Client: What surface does this minibinder cover on CMP-N-acetylneuraminic acid synthetase? Here are the sequences.

Target: MKVVSFIPIKLNNQRLPGKNLLDLAGRPVCDYLFNTVAGIDEIDEKYVYCSDEKICPYIPDKLTFKKRDARLDGYLVKGLEIIEAFVNDVDADIYVLTHVTQPFTKADSIRNALARVVSGEYDSAFSAVALQDYMWYKGKPFNYDLTDIVRTQELEPVYMETGAFFIFRKEVFTKLHRRIGEHPYIYEIDQFEAVDIDTQEDFDFAKVVAEYLKRNN

Starting binder: MTPEEDEQLLLRRAGRLGRMFRRYRASVAYGRAHPNAPRRSKRRHARNTARLLAAIKALMAETMAILFQ

Predicted complex (target, then binder):
């Protein structure tokens, strides 16, 4: 069984220019996830999927640069189009998709979720945060009774997908054109792993987390 | 505080900030998607978006002050 990871990266970012290369507690943002993935021996091949060779000096030895078509850098290009391109370029039984903008993703989280897909118990897995908040959808309560307002910690969790990772069998994508199959494992990640960098304010908080983790490592 | 207490504080703050960032990003996106809305509505929306950002900055500043004082 062949397990392949890919890390799609666009270096021309609009909302936070150069965000993947910014210094985050002494290391570029991308370095965090690159080294996390590099340490996962259960992944047979590990690719950085980018149109721009400027990323190459940042890629550790265990990861391989895989050039992607520059058309995939377009603002309107959807994530499934990028996945389709990679699946067409690189064959595997299981794909592991991760993003450098969630730099604190843990190797053990990916490892544990991958094991559940490898076993065949699940056809896919994805990272999520558990939300226990009073929520409304289309003008109605979604997850609680207005006449019996339980404490938020007593609510059944609502899981919100994160970009930390998606793990899927090839046939999930080729048959369903999805990164999440009919039998997904929902992997709950912690709030450090859930930190996502899109804006300057996200980056500022990521610095706090990175400095904390650096001190306690 | 103990290192364990610091970690729990930071985990709770990451969760709160995550929710606030999502609301802020949605608010910014809504404004961009409705450039032709009535002027009064756009002004109110802009004020609400600014309040979200200010709350994010305040919570980050408070968190930094507690952890790195």
């Amino acid at each position: 069984m062949k397990v392949v990871s890919f890390i799609p990266i666009k270096l021309n970012n609009q909302r936070l220019p150069g965000k993947n290369l910014l210094d985050l507690a002494g290391r570029p943002v991308c370095d965090y996830l690159f080294n996390t993935v590099a340490g996962i021996d259960e992944i047979d091949e590990k690719y950085v999927y980018c149109s721009d060779e400027k990323i190459c000096p940042y890629i550790p030895d265990k990861l391989t640069f895989k050039k992607r078509d520059a058309r995939l850098d377009g603002y309107l290009v959807k994530g499934l189009e990028i996945i389709e391109a990679f699946v067409n370029d690189v064959d595997a039984d299981i794909y592991v998709l991760t993003h450098v903008t969630q730099p604190f993703t843990k190797a053990d989280s990916i490892r544990n979720a991958l094991a559940r897909v490898v076993s065949g118990e699940y056809d896919s897995a994805f990272s999520a945060v558990a939300l226990q908040d009073y929520m409304w959808y289309k003008g109605k309560p979604f997850n609680y009774d207005l006449t019996d307002i339980v404490r938020t910690q007593e609510l059944e969790p609502v899981y919100m997908e994160t970009g930390a990772f998606f793990i899927f069998r090839k046939e999930v994508f080729t048959k369903l054109h999805r990164r999440i199959g009919e039998h997904p494992y929902i992997y709950e990640i912690d709030q450090f792993e859930a930190v996502d960098i899109d804006t300057q304010e996200d980056f500022d908080f990521a610095k706090v987390v990175a400095e904390y983790l650096k001190r306690n490592n | 505080m103990t290192p364990e207490e610091d970690e729990q504080l930071l985990l709770r703050r990451a969760g709160r900030l995550g929710r606030m960032f999502r609301r802020y990003r949605a608010s910014v996106a809504y404004g961009r998607a409705h450039p032709n809305a009535p002027r009064r509505s756009k002004r109110r929306h802009a004020r609400n978006t600014a309040r979200l950002l200010a709350a994010i900055k305040a919570l980050m500043a408070e968190t930094m002050a507690i952890l790195f004082q």

Consultant: The site is a mostly helical patch near the target's C-terminus, mixing hydrophobic and charged side chains. The structures are computed, and every binding outcome is inferred from them rather than measured.

Client: Would I regret ordering the binder with Glu7 to Asp in helix 1 and Met60 to Glu in helix 2?

Consultant: The starting binder has no reliable placement on the target, so its residues have no assignable contacts. You probably would, as predicted binding gets worse. The variant is also unplaced, leaving the cause unclear. The start remains the parent sequence, the best design so far and the basis for the next variant.

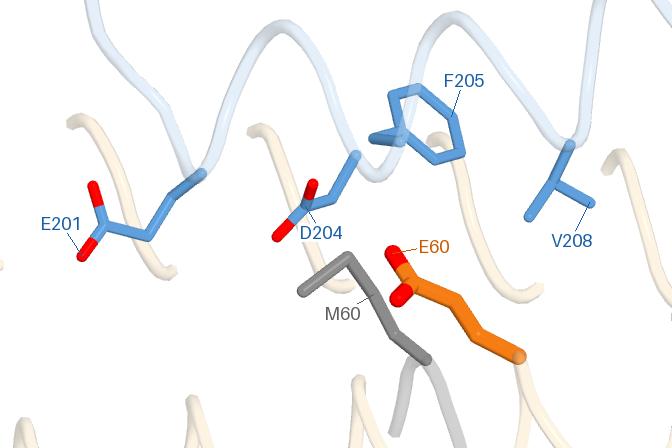
Binder Met60 to Glu, with the old side chain gray, the new one orange, and target Glu201, Asp204, Phe205 and Val208 blue. These views use one predicted model apiece and draw its polar contacts as dashes; the text counts only contacts that most of the models share.

Client: Is Arg13 to Trp with Arg19 to His, both in helix 1, an improvement?

Consultant: No, a predicted regression. The binder gives up two positive charges, but without a dependable structure I can't say whether that matters.

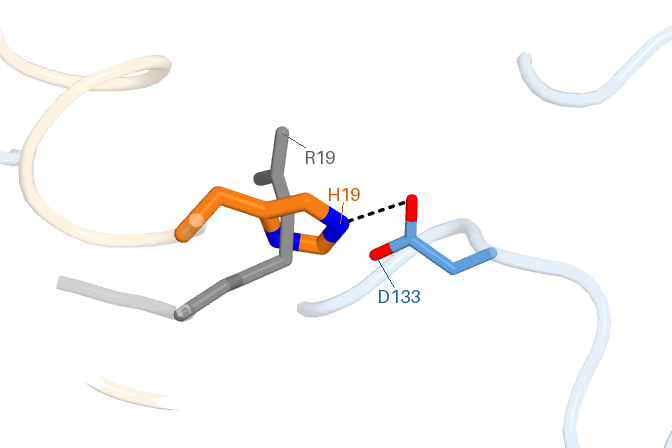
Binder Arg19 to His, shown with target Asp133.

Client: Do Leu11 to Ile and Phe21 to His, on that same helix, strengthen or weaken the complex?

Consultant: They are expected to weaken it. Isoleucine suits helices less well than leucine, and histidine is more polar than phenylalanine, though no trustworthy contacts support either explanation.

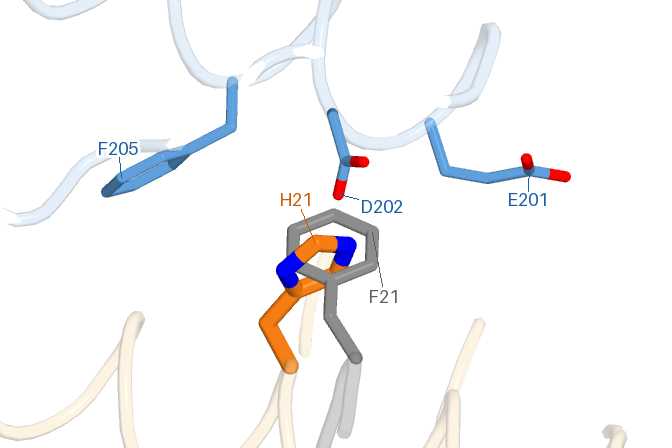
Binder Phe21 to His, shown with target Glu201, Asp202 and Phe205.

Client: Does Phe21 to Leu alone disrupt association?

Consultant: No, predicted association is about the same, and the placement stays uncertain. The ring seems dispensable in this background, but the parent sequence is unchanged.

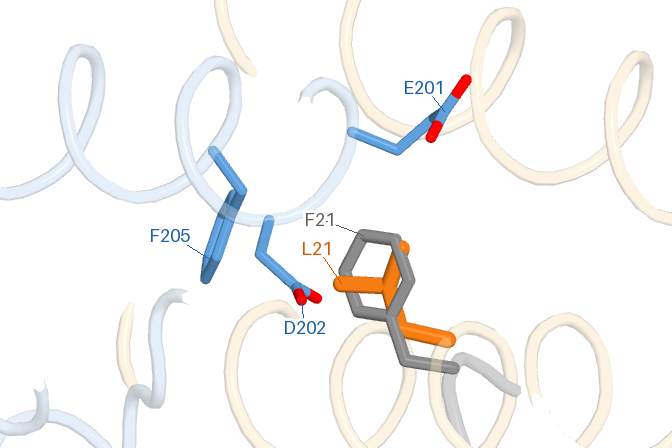
Binder Phe21 to Leu, shown with target Glu201, Asp202 and Phe205.

Client: Would I regret combining Ala14 to Gly, Gly15 to Tyr and Arg22 to His in helix 1?

Consultant: Probably; computed binding gets worse. Glycine at 14 might loosen the helix, but three substitutions and no reliable contacts leave the reason open.

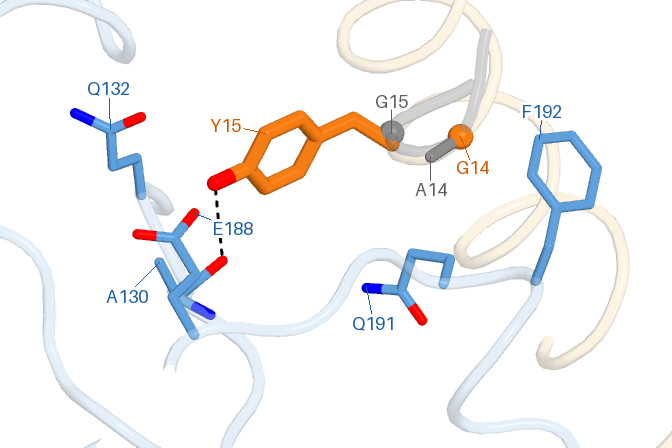
Binder Ala14 to Gly and Gly15 to Tyr, with the old binder laid onto the new pose, beside target Ala130, Gln132, Glu188, Gln191 and Phe192.

Client: Does the helix 1 variant with Glu7 to Lys, Leu11 to Val and Arg13 to Ala improve binding?

Consultant: No, it is predicted to be a step back. It reverses one charge, removes another and shortens a hydrophobic side chain, again with no clear docking to explain the result.

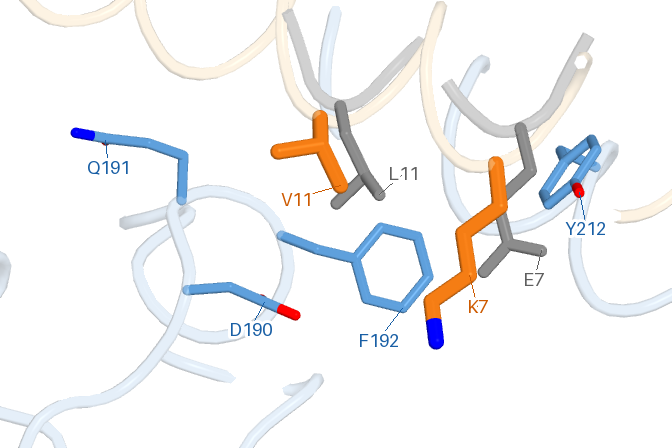
Binder Leu11 to Val and Glu7 to Lys, shown with target Asp190, Gln191, Phe192 and Tyr212.

Client: Take Asp6 to Ile and Ala14 to Ile in helix 1, with Leu67 to Ile in helix 2. Is the complex stronger or weaker?

Consultant: Far stronger in the prediction, and the binder now has a defined position. Its Ile14 rests against target Phe192, Phe205 and Tyr212. Its Ile67 meets target Glu211 and Tyr212 and makes a backbone hydrogen bond to Arg215, which binder Ile6 only grazes. Ile14 plausibly fills space among aromatic rings that alanine cannot, although no substitution is tested alone. This becomes the parent sequence.

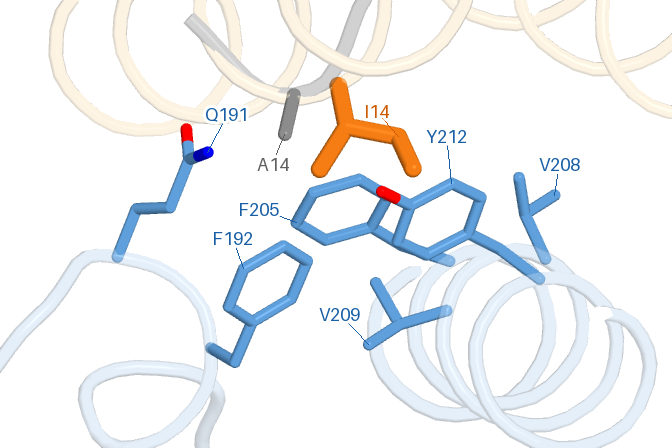
Binder Ala14 to Ile, with the old binder laid onto the new pose, among target residues including Phe192, Phe205 and Tyr212.

Client: Does Glu7 to Asp on its own disrupt association?

Consultant: Binder Glu7 lies against target Tyr212 and hydrogen-bonds to it and to Asn216. Shortening it is predicted to promote association. Asp7 keeps the same contacts, so they don't explain the gain; perhaps a less flexible side chain costs less to hold in place. Asp7 joins the parent sequence.

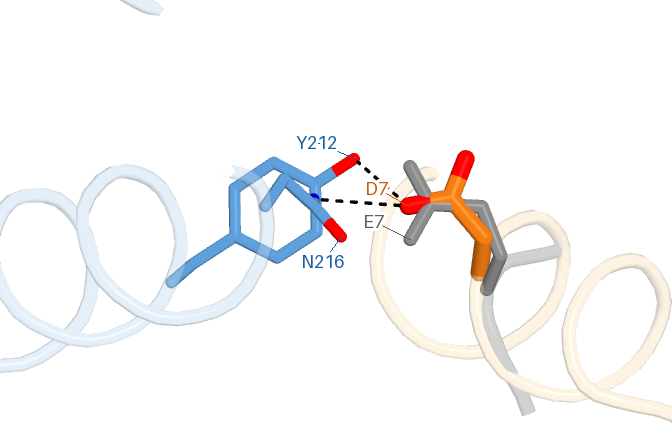
Binder Glu7 to Asp, shown with target Tyr212 and Asn216.

Client: Is Leu10 to Pro something I'd regret ordering?

Consultant: Leu10, in binder helix 1, sits against target Tyr212 and Arg215. You very likely would, since predicted binding is far worse. Pro10 retains only Tyr212, and binder Asp7 loses its hold on Tyr212 and Asn216. Proline lacks the backbone NH a helix needs, so it may distort this stretch.

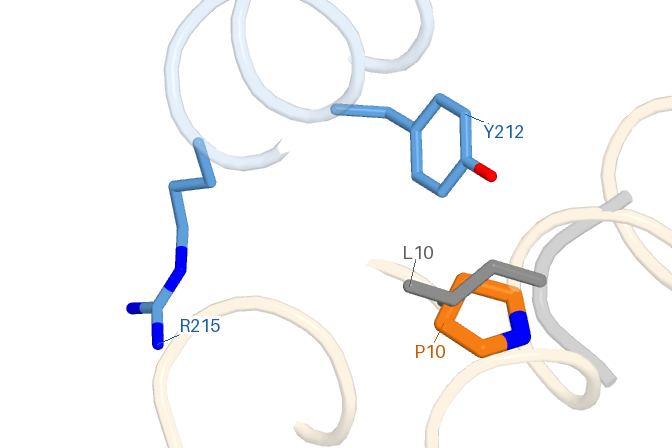
Binder Leu10 to Pro, shown with target Tyr212 and Arg215.

Client: Is Leu10 to Tyr, beside those same target residues, an improvement?

Consultant: No, a large computed regression. Tyr10 touches target Val208 and Tyr212 and hydrogen-bonds to the Val208 backbone, but binder Ile67 loses Tyr212 and binder Met64 loses target Lys207. The bulky ring may crowd helix 2, which would outweigh the contacts gained.

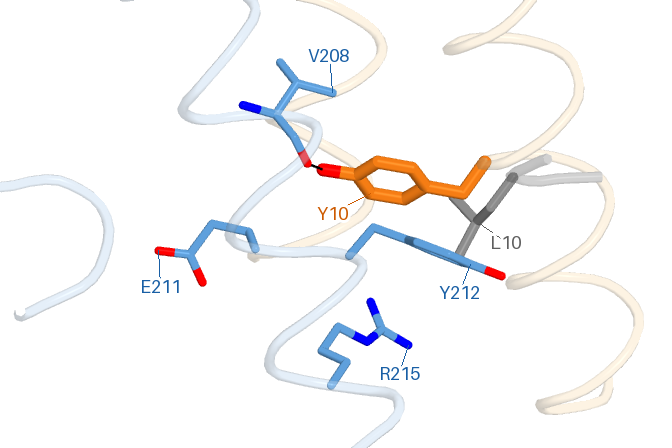
Binder Leu10 to Tyr, shown with target Val208, Glu211, Tyr212 and Arg215.

Client: Do Ile67 to Arg and Phe68 to Ala strengthen or weaken the complex?

Consultant: At the end of binder helix 2, Ile67 contacts target Val208, Glu211 and Tyr212 and bonds through its backbone to Arg215, while binder Phe68 leans on Glu211. The pair greatly weakens the modelled complex, and no reliable placement survives. Lost hydrophobic packing is a likely cause, though I can't divide the blame.

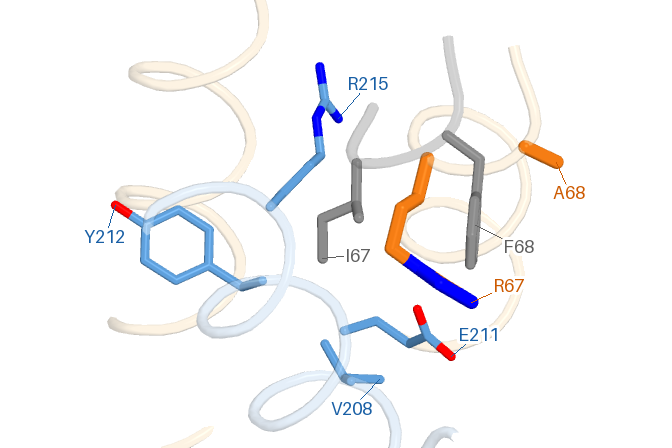
Binder Ile67 to Arg and Phe68 to Ala, shown with target Val208, Glu211, Tyr212 and Arg215.

Client: Does Phe21 to Leu with Arg25 to Lys disrupt association?

Consultant: In binder helix 1, Phe21 touches target Glu201 and Phe205, and Arg25 forms a salt bridge with target Asp202. Association is predicted to improve. Leu21 and Lys25 keep those partners and binder Tyr24 now reaches Glu201, while some contacts lapse, including binder Ile14 with target Phe192. Smaller side chains may let this end seat better. Both enter the parent sequence and share the credit.

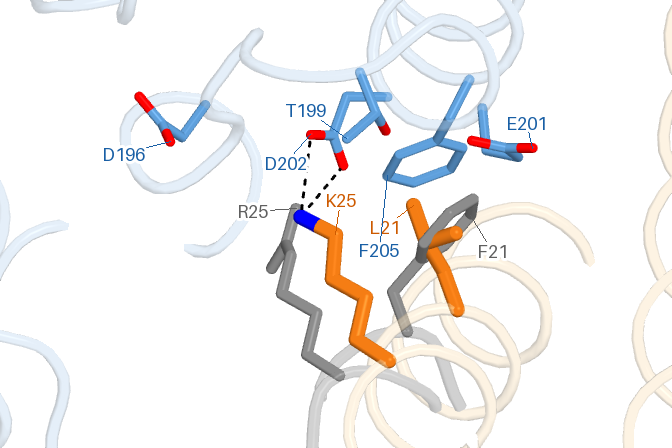
Binder Phe21 to Leu and Arg25 to Lys, shown with target Asp196, Thr199, Glu201, Asp202 and Phe205.

Client: Would I regret ordering Ile6 to Thr, Gly18 to Gln and Met60 to Glu?

Consultant: In helix 1, binder Ile6 and Gly18 just brush target Arg215 and Phe205, respectively; binder Met60 covers target Asp204, Phe205 and Val208. Not really, as expected binding hardly changes. Thr6 stays peripheral, and Gln18 meets Phe205 and hydrogen-bonds to the backbone of target Gln191. Glu60 loses Phe205 and sits near the like-charged Asp204, which gains a salt bridge with binder Lys57. Gains and losses may cancel. None of the three is carried forward.

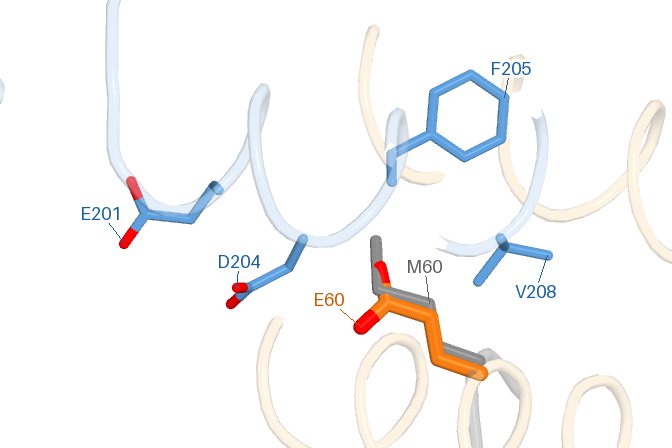
Binder Met60 to Glu, shown with target Glu201, Asp204, Phe205 and Val208.

Client: Do Asp7 to Glu, Lys25 to Arg and Ile67 to Val add up to an improvement?

Consultant: Binder Asp7 bonds to target Tyr212 and Asn216, Lys25 pairs with target Asp202, and Ile67 lies against target Glu211, Tyr212 and Arg215. This is a severe predicted regression, with no dependable docking. Glu7 and Arg25 both occur in earlier well-placed designs, so suspicion falls on the shorter Val67, though its effect isn't isolated.

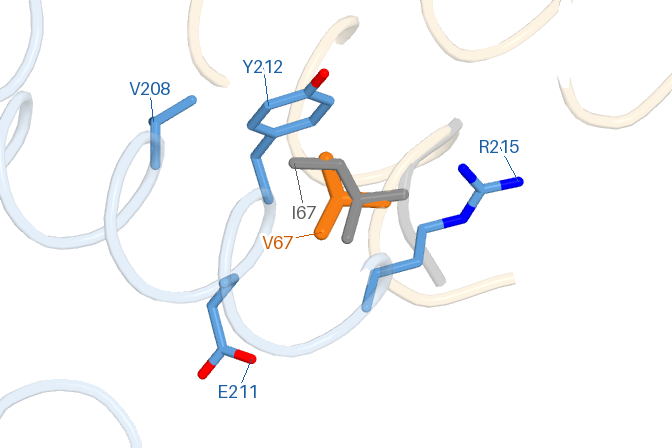
Binder Ile67 to Val, with the variant laid onto the earlier design's pose, beside target Val208, Glu211, Tyr212 and Arg215.

Client: Does Leu17 to Pro strengthen or weaken the complex?

Consultant: Leu17, midway along binder helix 1, rests on target Phe205. Proline is predicted to weaken the complex sharply. It still touches Phe205, but binder Asp7 trades its hydrogen bonds to target Tyr212 and Asn216 for a salt bridge with Arg215. A change that far away suggests a bent or shifted helix.

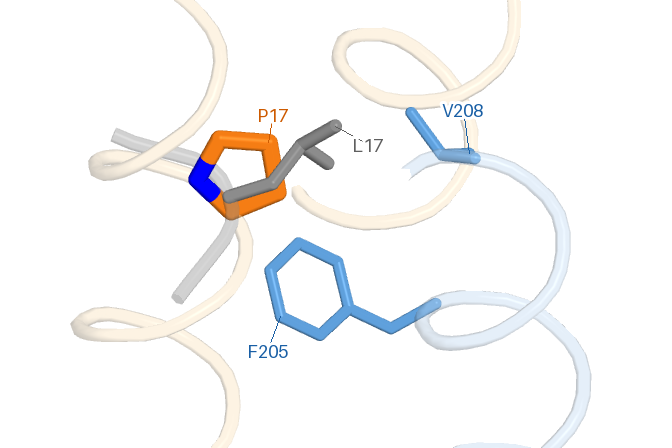
Binder Leu17 to Pro, shown with target Phe205 and Val208.

Client: Do Leu11 to Ser, Leu21 to Glu and Met64 to Arg disrupt association?

Consultant: Binder Leu11 contacts target Phe192 and Tyr212, Leu21 contacts target Glu201 and Phe205, and Met64, in helix 2, contacts target Val208 and Glu211. Yes, modelled association is badly disrupted. Ser11 only skims target Gln191 and Tyr212, and Glu21 keeps Phe205 but approaches the negative Asp202. Arg64 keeps Val208 and forms a salt bridge with Glu211. Lost packing and charge repulsion are plausible causes.

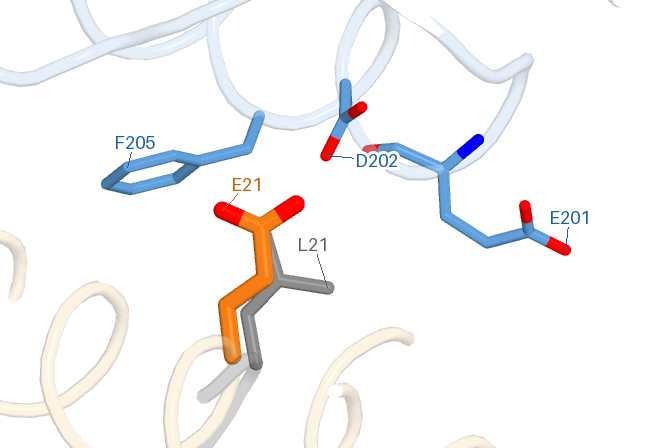
Binder Leu21 to Glu, shown with target Glu201, Asp202 and Phe205.

Client: Would I regret Met64 to Arg alone, at that spot over target Val208 and Glu211?

Consultant: Not really; predicted binding is about the same. Arg64 keeps both contacts and adds the Glu211 salt bridge, perhaps offset by the positive target Lys207 nearby. That points to positions 11 and 21 for the previous variant's loss. The parent sequence keeps Met64.

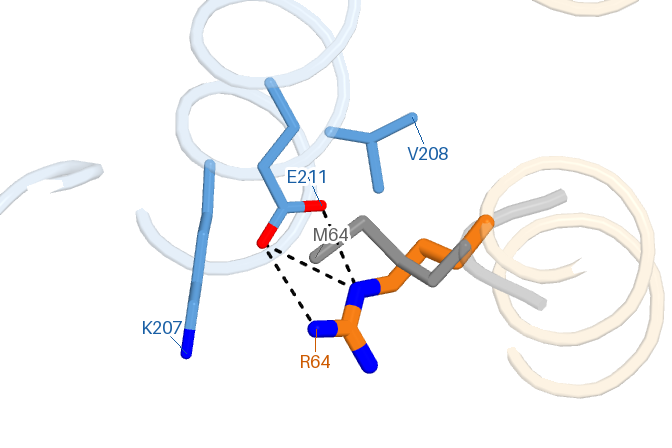
Binder Met64 to Arg, shown with target Lys207, Val208 and Glu211.

Client: Which design ranks best overall?

Consultant: The one carrying Asp6 to Ile, Glu7 to Asp, Ala14 to Ile, Phe21 to Leu, Arg25 to Lys and Leu67 to Ile. Its interface is confidently modelled, and its predicted binding is far better than the start's.

Its sequence is: MTPEEIDQLLLRRIGRLGRMLRRYKASVAYGRAHPNAPRRSKRRHARNTARLLAAIKALMAETMAIIFQ

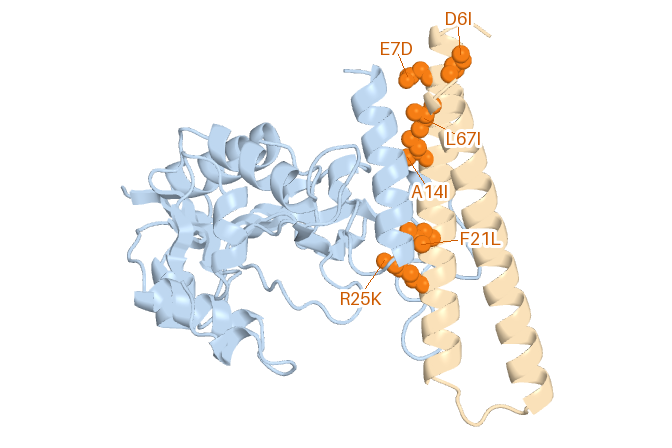
The whole final complex, with the target pale blue, the binder pale orange, and side chains that differ from the start as orange spheres.

Client: So what does this target want from a binder?

Consultant: The predictions favor two helices laying medium-sized hydrophobic side chains over target Phe192, Phe205, Val208 and Tyr212. Binder helix 1 supplies Leu10, Leu11, Ile14, Leu17 and Leu21, and helix 2 supplies Met60, Met64 and Ile67, supported by Thr63 and Phe68. Polar anchors flank that core: binder Asp7 hydrogen-bonds to target Tyr212 and Asn216, binder Lys25 pairs with target Asp202, and the Ile67 backbone bonds to target Arg215. Binder position 64 also tolerates arginine.

They disfavor proline at binder positions 10 and 17, and tyrosine at 10. Less certainly, because these substitutions come in combinations, they argue against a small polar residue at 11, an acid at 21, and a shorter or charged side chain at 67.